# Designing a minibinder against a bacterial ACT domain-containing protein

A glutamate stands out on this target, a bacterial ACT domain-containing protein, as the only acidic residue of the binding site. It lies near the end of a largely nonpolar β-strand, with a helix and further strand residues close by. Our binder is a 74-residue miniprotein. All structures and binding effects described here come from computation, not measurement.

Target sequence: MVAKQLSIFLENKSGRLTEVTEVLAKEGVNLSALCIAENADFGILRGIVSEPDKAYKALKDNHFAVNVTDVVGISCPNIPGSLSKVLRFLSDEGVFIEYMYSFANGNTANVIIRPNDMENCIRVLTEKKVDLLAASDLYKL

Starting binder: GREREIILSDEIASNDALVLAVVARLWKEFKAENADTDGSETTRLYDRKGRLLYIMNSRSYGGEYTLTLARVPN

This is the structural model for those sequences.
Amino acid sequence: MVAKQLSIFLENKSGRLTEVTEVLAKEGVNLSALCIAENADFGILRGIVSEPDKAYKALKDNHFAVNVTDVVGISCPNIPGSLSKVLRFLSDEGVFIEYMYSFANGNTANVIIRPNDMENCIRVLTEKKVDLLAASDLYKL
Amino acid sequence: GREREIILSDEIASNDALVLAVVARLWKEFKAENADTDGSETTRLYDRKGRLLYIMNSRSYGGEYTLTLARVPN
Repeated sequence: MVAKQLSIFLENKSGRLTEVTEVLAKEGVNLSALCIAENADFGILRGIVSEPDKAYKALKDNHFAVNVTDVVGISCPNIPGSLSKVLRFLSDEGVFIEYMYSFANGNTANVIIRPNDMENCIRVLTEKKVDLLAASDLYKL
Repeated sequence: GREREIILSDEIASNDALVLAVVARLWKEFKAENADTDGSETTRLYDRKGRLLYIMNSRSYGGEYTLTLARVPN
């Protein structure tokens, strides 16, 4: 259930996405999903890739500021109130979300969550019968 | 939010690095178009056979720009 996410700090915004993709392509690593958040001062790329340890090493070797971060993925219906219900389950049990991002695909949405307490996050999601994604499914989305 | 559909050539559709180059260009254009405004855009990227390959979402809100990109399974 716990998956590895790449977190890449982007000090300037121009051309770095292309460079990341070229490094991954050279190593034969596929990109399943990414989220980029940036403002005037910085950007961060969060990526789910087919082989996270291989990608981490390649990106480090190419002088990117990169970390591996534990995340969990869920699937929920792509309808109003669906995600907020899950968020309420977590908050009622004292699980805080450091960040999350989602990818809608028709009738469902996949949501990547970085919680403050992974063990309790997974326990609550399991108890509430939330559709937890296997890590292997995340790597090949 | 705006909706956009793009049909990729066979060369681009078969090569993730080329798809991501298209995405990077669209991302740059989105940021320029929304430099002083809030906005959002969903772009669906298809191959020439009509198969949906990627869904790209771009958003500008409160001085922050976010992009999400996911490969569509199957």

In the starting model, binder strand 4 pairs with the target strand: binder Tyr65, Leu67, Leu69 and Arg71 form backbone hydrogen bonds with target Glu38, Ile36, Leu34 and Ser32, respectively. Binder helix 2 lies alongside, setting Leu20 and Ala24 against the target helix and Trp27 and Lys31 against the glutamate.

## 1. p.Asp16Glu and p.Leu69Gln

What p.Asp16Glu and p.Leu69Gln do to predicted binding is weaken it greatly. Binder Asp16, in helix 2, only grazes target Asn30 and Leu31, while binder Leu69 rests against target Leu34. The mutant cannot be placed reliably on the target. A polar amide may suit that leucine neighbour poorly, but the effects of the two mutations cannot be separated. Neither is kept.

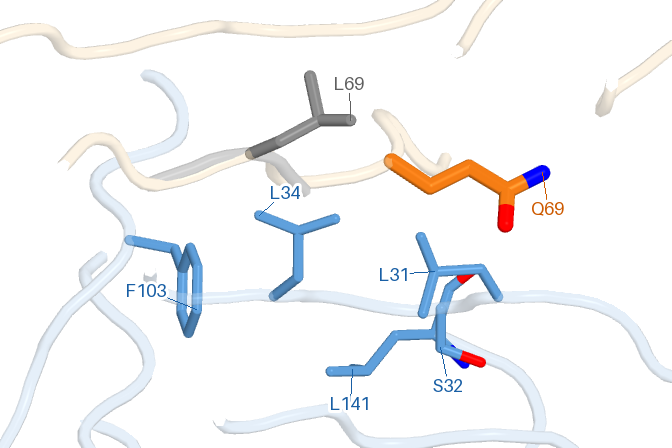
Binder p.Leu69Gln overlaid on the earlier pose, with the old side chain gray, the new one orange, and target residues including Leu31, Leu34 and Phe103 blue. Dashes in these pictures mark polar contacts in a single prediction; the text follows the consensus of the predictions, so the two can differ.

## 2. p.Lys31Arg

For p.Lys31Arg, the predicted call is reduced binding. Like lysine, arginine at this helix 2 position lies against target Glu38 and forms a salt bridge with it. Binder Val72 even gains contact with target Asn105. The contacts do not explain the loss, and lysine stays.

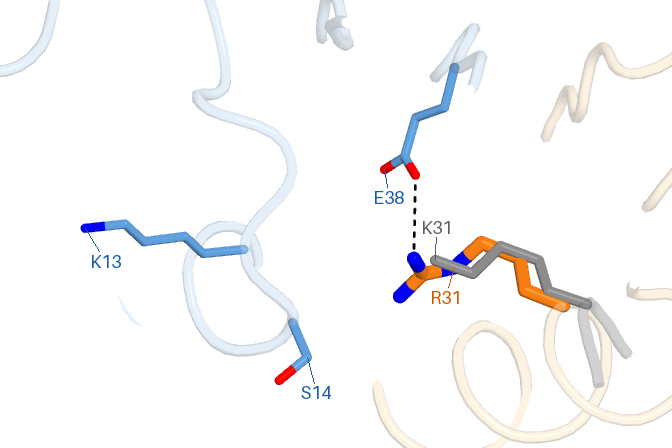
Binder p.Lys31Arg with target Lys13, Ser14 and Glu38.

## 3. p.Arg71Asp

Our read on p.Arg71Asp is a large expected loss in affinity. Binder Arg71 pairs through its backbone with target Ser32, whereas the mutant has no dependable bound model. Aspartate is short and a poor strand former, so it may unsettle this end of the pairing. We stay with the starting design.

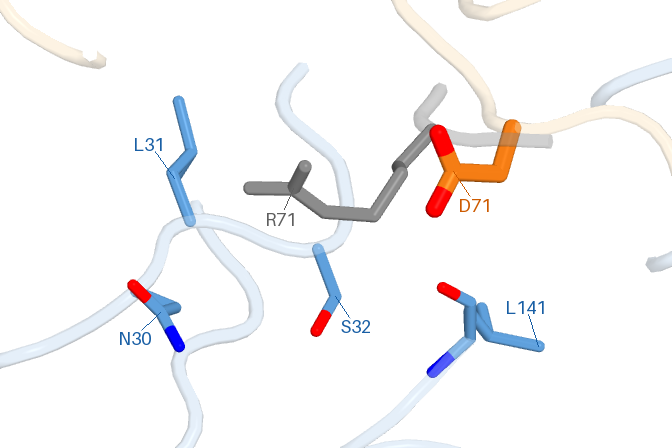
Binder p.Arg71Asp overlaid on the earlier pose, with target Asn30, Leu31, Ser32 and Leu141.

## 4. p.Leu67Ala

What p.Leu67Ala does to modelled binding is weaken it. The strand's backbone hydrogen bond to target Ile36 survives, but leucine's packing against target Leu34 and Ile36 disappears. Binder Trp27 now touches that isoleucine, apparently without making up for the missing nonpolar bulk. Leucine is retained.

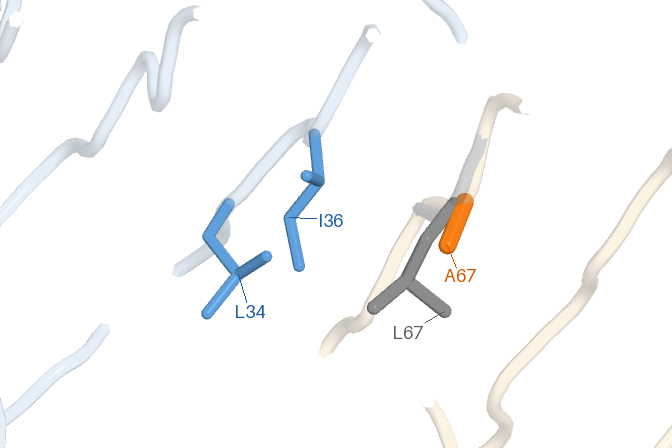
Binder p.Leu67Ala with target Leu34 and Ile36.

## 5. p.Leu67Ile and p.Thr68Ile

With p.Leu67Ile and p.Thr68Ile, the prediction is reduced binding. Binder Ile67 keeps the backbone bond and packing with target Ile36 but loses target Leu34. Next along the strand, Ile68 still meets target Cys35 but exchanges target Phe103 for Tyr101. Shape may matter as much as hydrophobicity here, though either mutation could be responsible. Both are dropped.

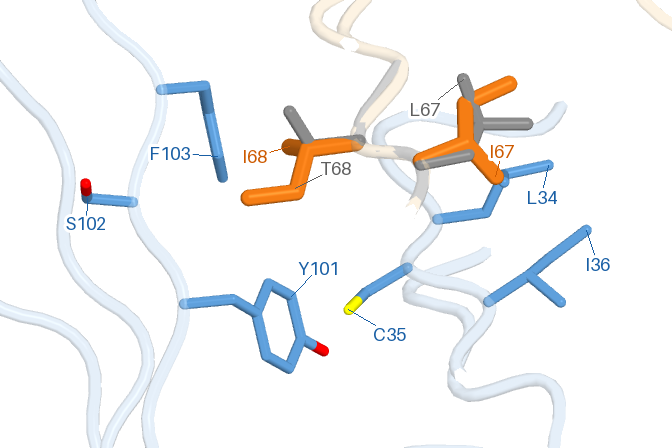
Binder p.Leu67Ile and p.Thr68Ile with target Leu34, Cys35, Ile36, Tyr101 and Phe103.

## 6. p.Val72Ser

The computed read on p.Val72Ser is probably no real difference in affinity. Binder Val72, in the loop after strand 4, merely brushes target Asn105, and serine makes no lasting contact. Elsewhere, binder Ala24 picks up target Thr18. This loop side chain seems to contribute little, and the mutation is not adopted.

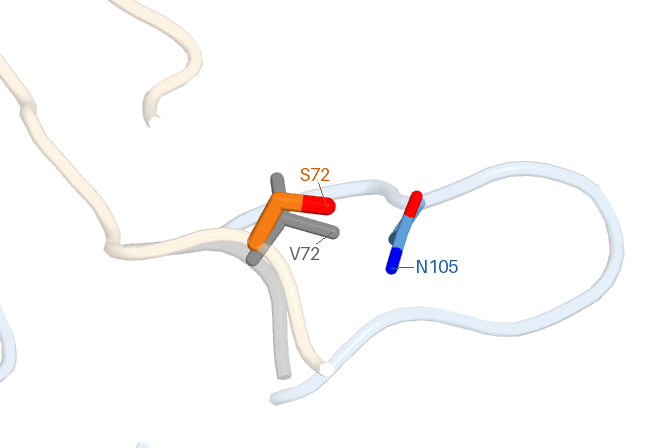
Binder p.Val72Ser with target Asn105.

## 7. p.Asp16Asn

What p.Asp16Asn does to predicted binding is strengthen it. Where aspartate hardly reaches the target, asparagine settles against target Asn30 and hydrogen-bonds to the backbone of target Leu31. Binder Trp27 also gains contact with target Ile36. Unlike a carboxylate, the neutral amide can donate a hydrogen bond, which plausibly suits the exposed backbone of this loop. This mutant becomes the best design so far.

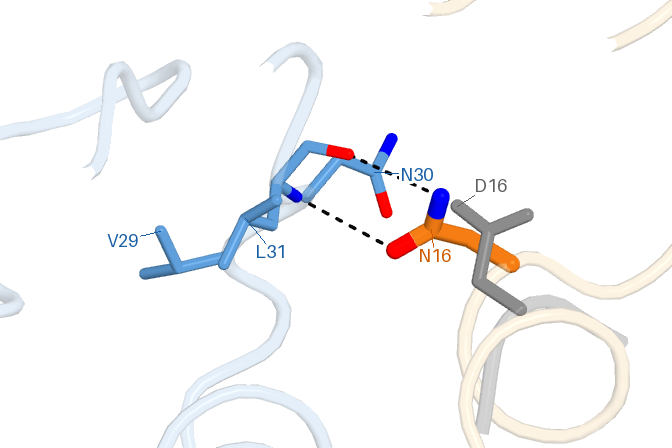
Binder p.Asp16Asn with target Val29, Asn30 and Leu31.

## 8. p.Trp27Arg

For p.Trp27Arg, the predicted call is sharply reduced binding. In the best design so far, Trp27 reaches from helix 2 to target Leu17 and Ile36. With arginine, no trustworthy complex emerges. A flexible, charged side chain is probably a poor substitute for a broad ring over these nonpolar residues, so tryptophan stays.

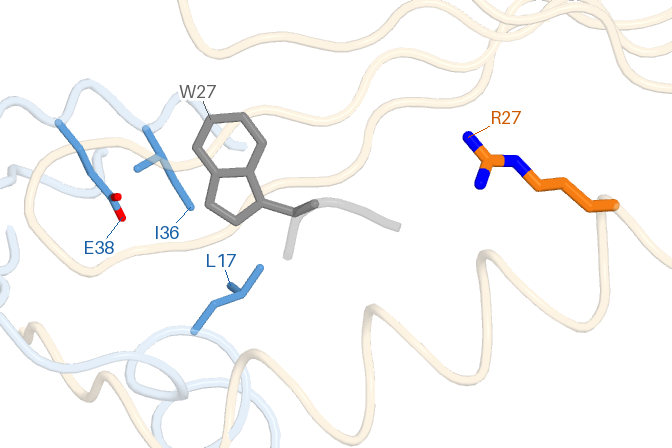
Binder p.Trp27Arg overlaid on the earlier pose, with target Leu17, Ile36 and Glu38.

## 9. p.Leu67Tyr and p.Arg71Tyr

Our read on p.Leu67Tyr with p.Arg71Tyr is a large loss in computed affinity. Beforehand, binder Leu67 fits against target Leu34 and Ile36, while binder Arg71 pairs with target Ser32 and touches target Leu141. The mutant's placement is too uncertain to give new contacts. Tyrosine may be too bulky at position 67, but this pair alone cannot show that. The mutant is set aside.

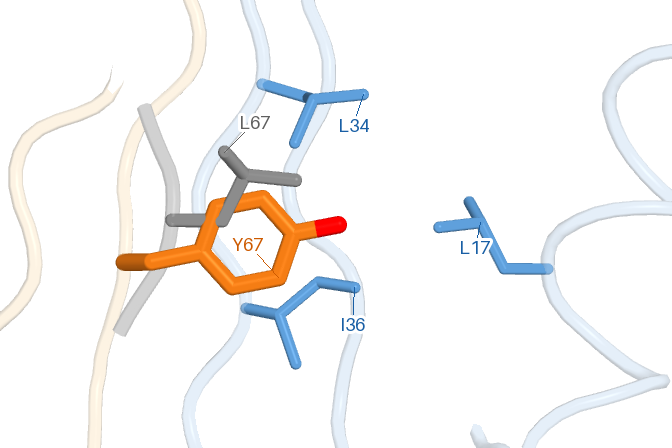
Binder p.Leu67Tyr with target Leu17, Leu34 and Ile36.

## 10. p.Leu20Gln and p.Ala70Lys

What p.Leu20Gln and p.Ala70Lys do to modelled binding is weaken it severely. Binder Leu20 normally nestles against target Thr21 and Leu31, and binder Ala70, in strand 4, against target Phe103. The mutant finds no convincing bound arrangement. Both mutations bring polar groups into mostly nonpolar contacts, so either could be costly. Neither is carried forward.

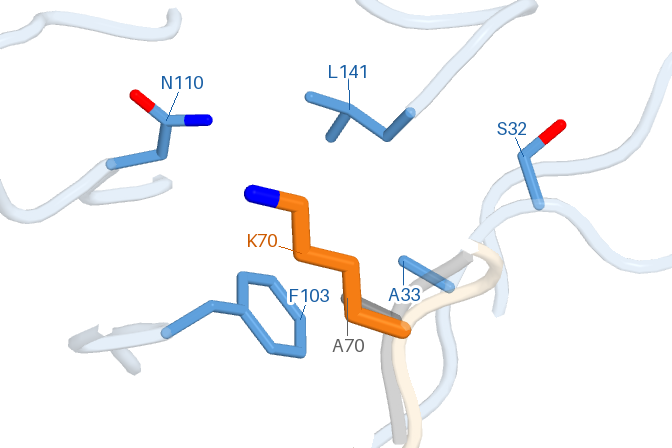
Binder p.Ala70Lys with target Ser32, Ala33, Phe103, Asn110 and Leu141.

## 11. p.Glu64Asn

For p.Glu64Asn, the prediction is essentially unchanged binding. Binder Glu64, in strand 4, skims target Ala37 and Glu38, and asparagine is just as loosely associated with target Glu38 and Asn39. Removing a negative charge near the target's glutamate might seem useful, but the position appears too peripheral for that to matter. Binder Glu64 remains.

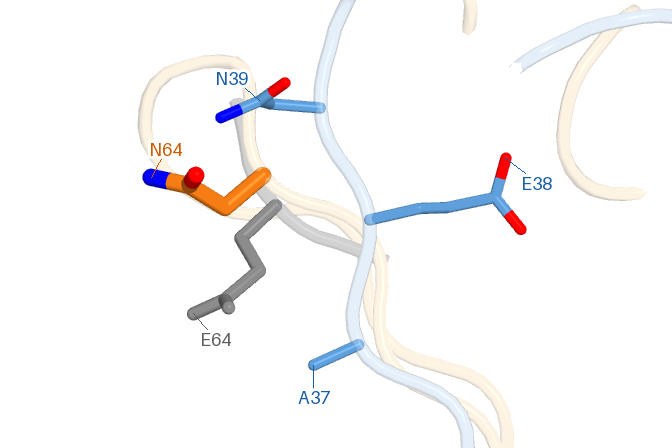
Binder p.Glu64Asn with target Ala37, Glu38 and Asn39.

## 12. p.Lys31Tyr and p.Glu64Leu

The computed read on p.Lys31Tyr with p.Glu64Leu is a loss in affinity. Binder Tyr31 leans on target Glu38 but cannot reproduce lysine's salt bridge. Binder Leu64 makes closer contact with target Ala37 and Glu38, while binder Trp27 loses target Ile36. The added packing may be a poor trade for the charge pair, although the mutations are not separated here. Both are discarded.

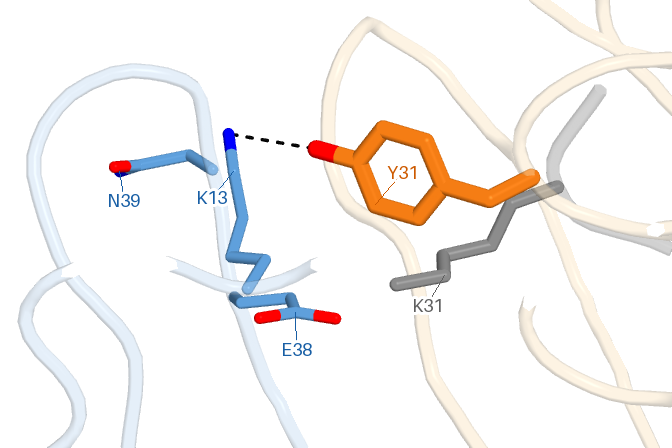
Binder p.Lys31Tyr with target Lys13, Glu38 and Asn39.

## 13. p.Arg71Tyr

What p.Arg71Tyr alone does to predicted binding is strengthen it. Tyrosine preserves the backbone bond to target Ser32 and the contact with target Leu141, and binder Ala24 gains target Thr18. The partners of position 71 are unchanged, so a better fit of ring against leucine is only an inference. The result also points to p.Leu67Tyr as the likely liability in mutant 9. The best design so far now carries Asn16 and Tyr71.

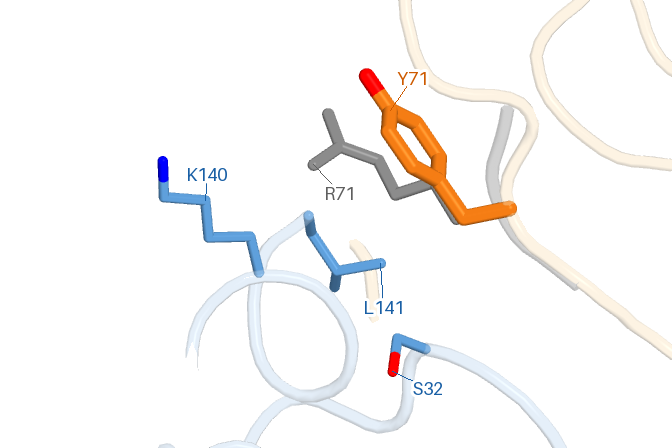
Binder p.Arg71Tyr with target Ser32, Lys140 and Leu141.

## 14. p.Lys31Ala

For p.Lys31Ala, the predicted call is greatly reduced binding. The salt bridge to target Glu38 vanishes, and alanine has no persistent target contact, though binder Val72 gains target Asn105. The charge pair probably matters. Since arginine keeps it and still fares worse, lysine's particular shape may count too. Lys31 is retained.

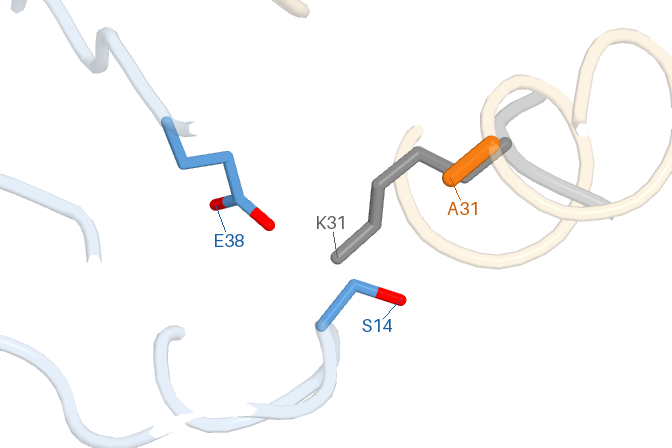
Binder p.Lys31Ala with target Ser14 and Glu38.

## 15. p.Ala24Met and p.Tyr71Phe

Our read on p.Ala24Met with p.Tyr71Phe is a steep fall in expected affinity. Binder Ala24 sits against target Leu17 and Thr18. Methionine keeps only the leucine contact, which binder Trp27 now loses. Binder Phe71 retains tyrosine's interactions and adds packing with target Ser32. Crowding between the helices by methionine is a reasonable suspicion, but an effect of the lost hydroxyl cannot be excluded. Neither mutation is kept.

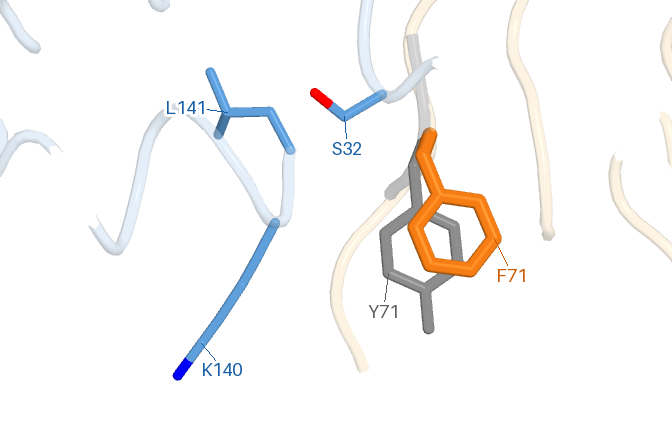
Binder p.Tyr71Phe with target Ser32, Lys140 and Leu141.

## 16. p.Asp47Asn and p.Ala70Trp

What p.Asp47Asn and p.Ala70Trp do to modelled binding is strengthen it. Binder position 47 lies in a loop and has no stable target contact in either form. In strand 4, Trp70 keeps alanine's contact with target Phe103 and extends to target Ala33, while binder Trp27 loses target Ile36. Covering more nonpolar surface with the indole is a plausible explanation, but neither mutation is tested alone. Both are carried forward.

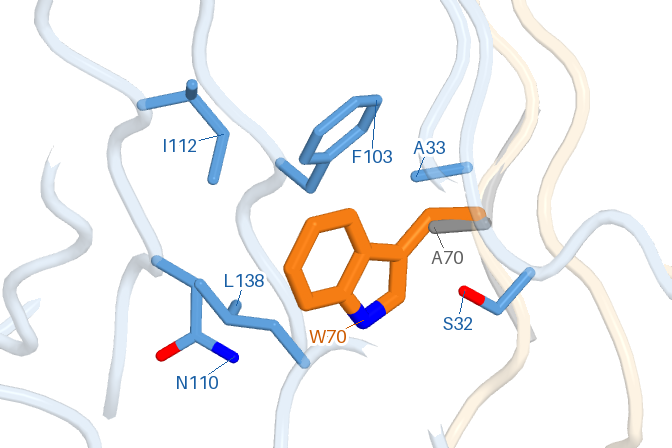
Binder p.Ala70Trp with target residues including Ala33, Phe103, Ile112 and Leu138.

## What this target wants from a binder

The best design overall is mutant 16, which combines p.Asp16Asn, p.Asp47Asn, p.Ala70Trp and p.Arg71Tyr. It is predicted to bind far better than the starting design, and its interface is modelled with confidence.

Final binder: GREREIILSDEIASNNALVLAVVARLWKEFKAENADTDGSETTRLYNRKGRLLYIMNSRSYGGEYTLTLWYVPN

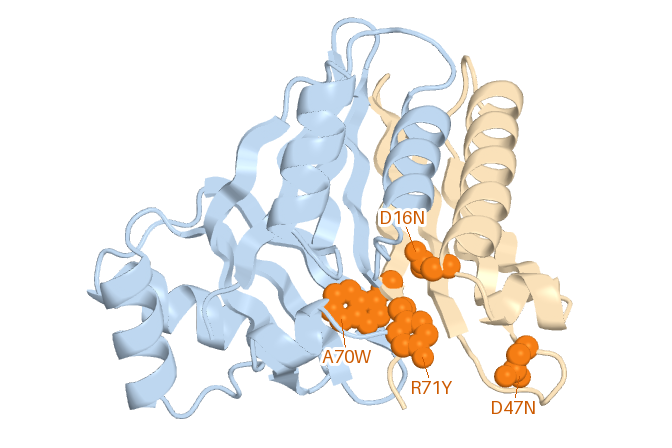
The final complex, with the target pale blue, the binder pale orange, and side chains that differ from the start as orange spheres.

The predictions favor a binder strand that pairs with the target from Ser32 to Glu38, using the backbone of binder positions 65, 67, 69 and 71. Along it they favor leucines at 67 and 69 for the nonpolar patch of target Leu34 and Ile36, and tyrosine at 71 beside target Leu141. Tryptophan at 70 fits over target Ala33 and Phe103, although its benefit is seen only together with binder Asn47.

On binder helix 2, they favor asparagine at 16 to hydrogen-bond with the target's loop backbone, tryptophan at 27 against target Leu17, and lysine at 31 opposite target Glu38. Nonpolar Leu20 and small Ala24 complete this binder face, though the evidence for them, as for Leu69, comes from double mutants.

The predictions argue against shrinking or reshaping binder Leu67, putting aspartate at 71, and bringing polar or charged side chains into the nonpolar contacts. They also disfavor every replacement tried for binder Lys31, even arginine with the same charge.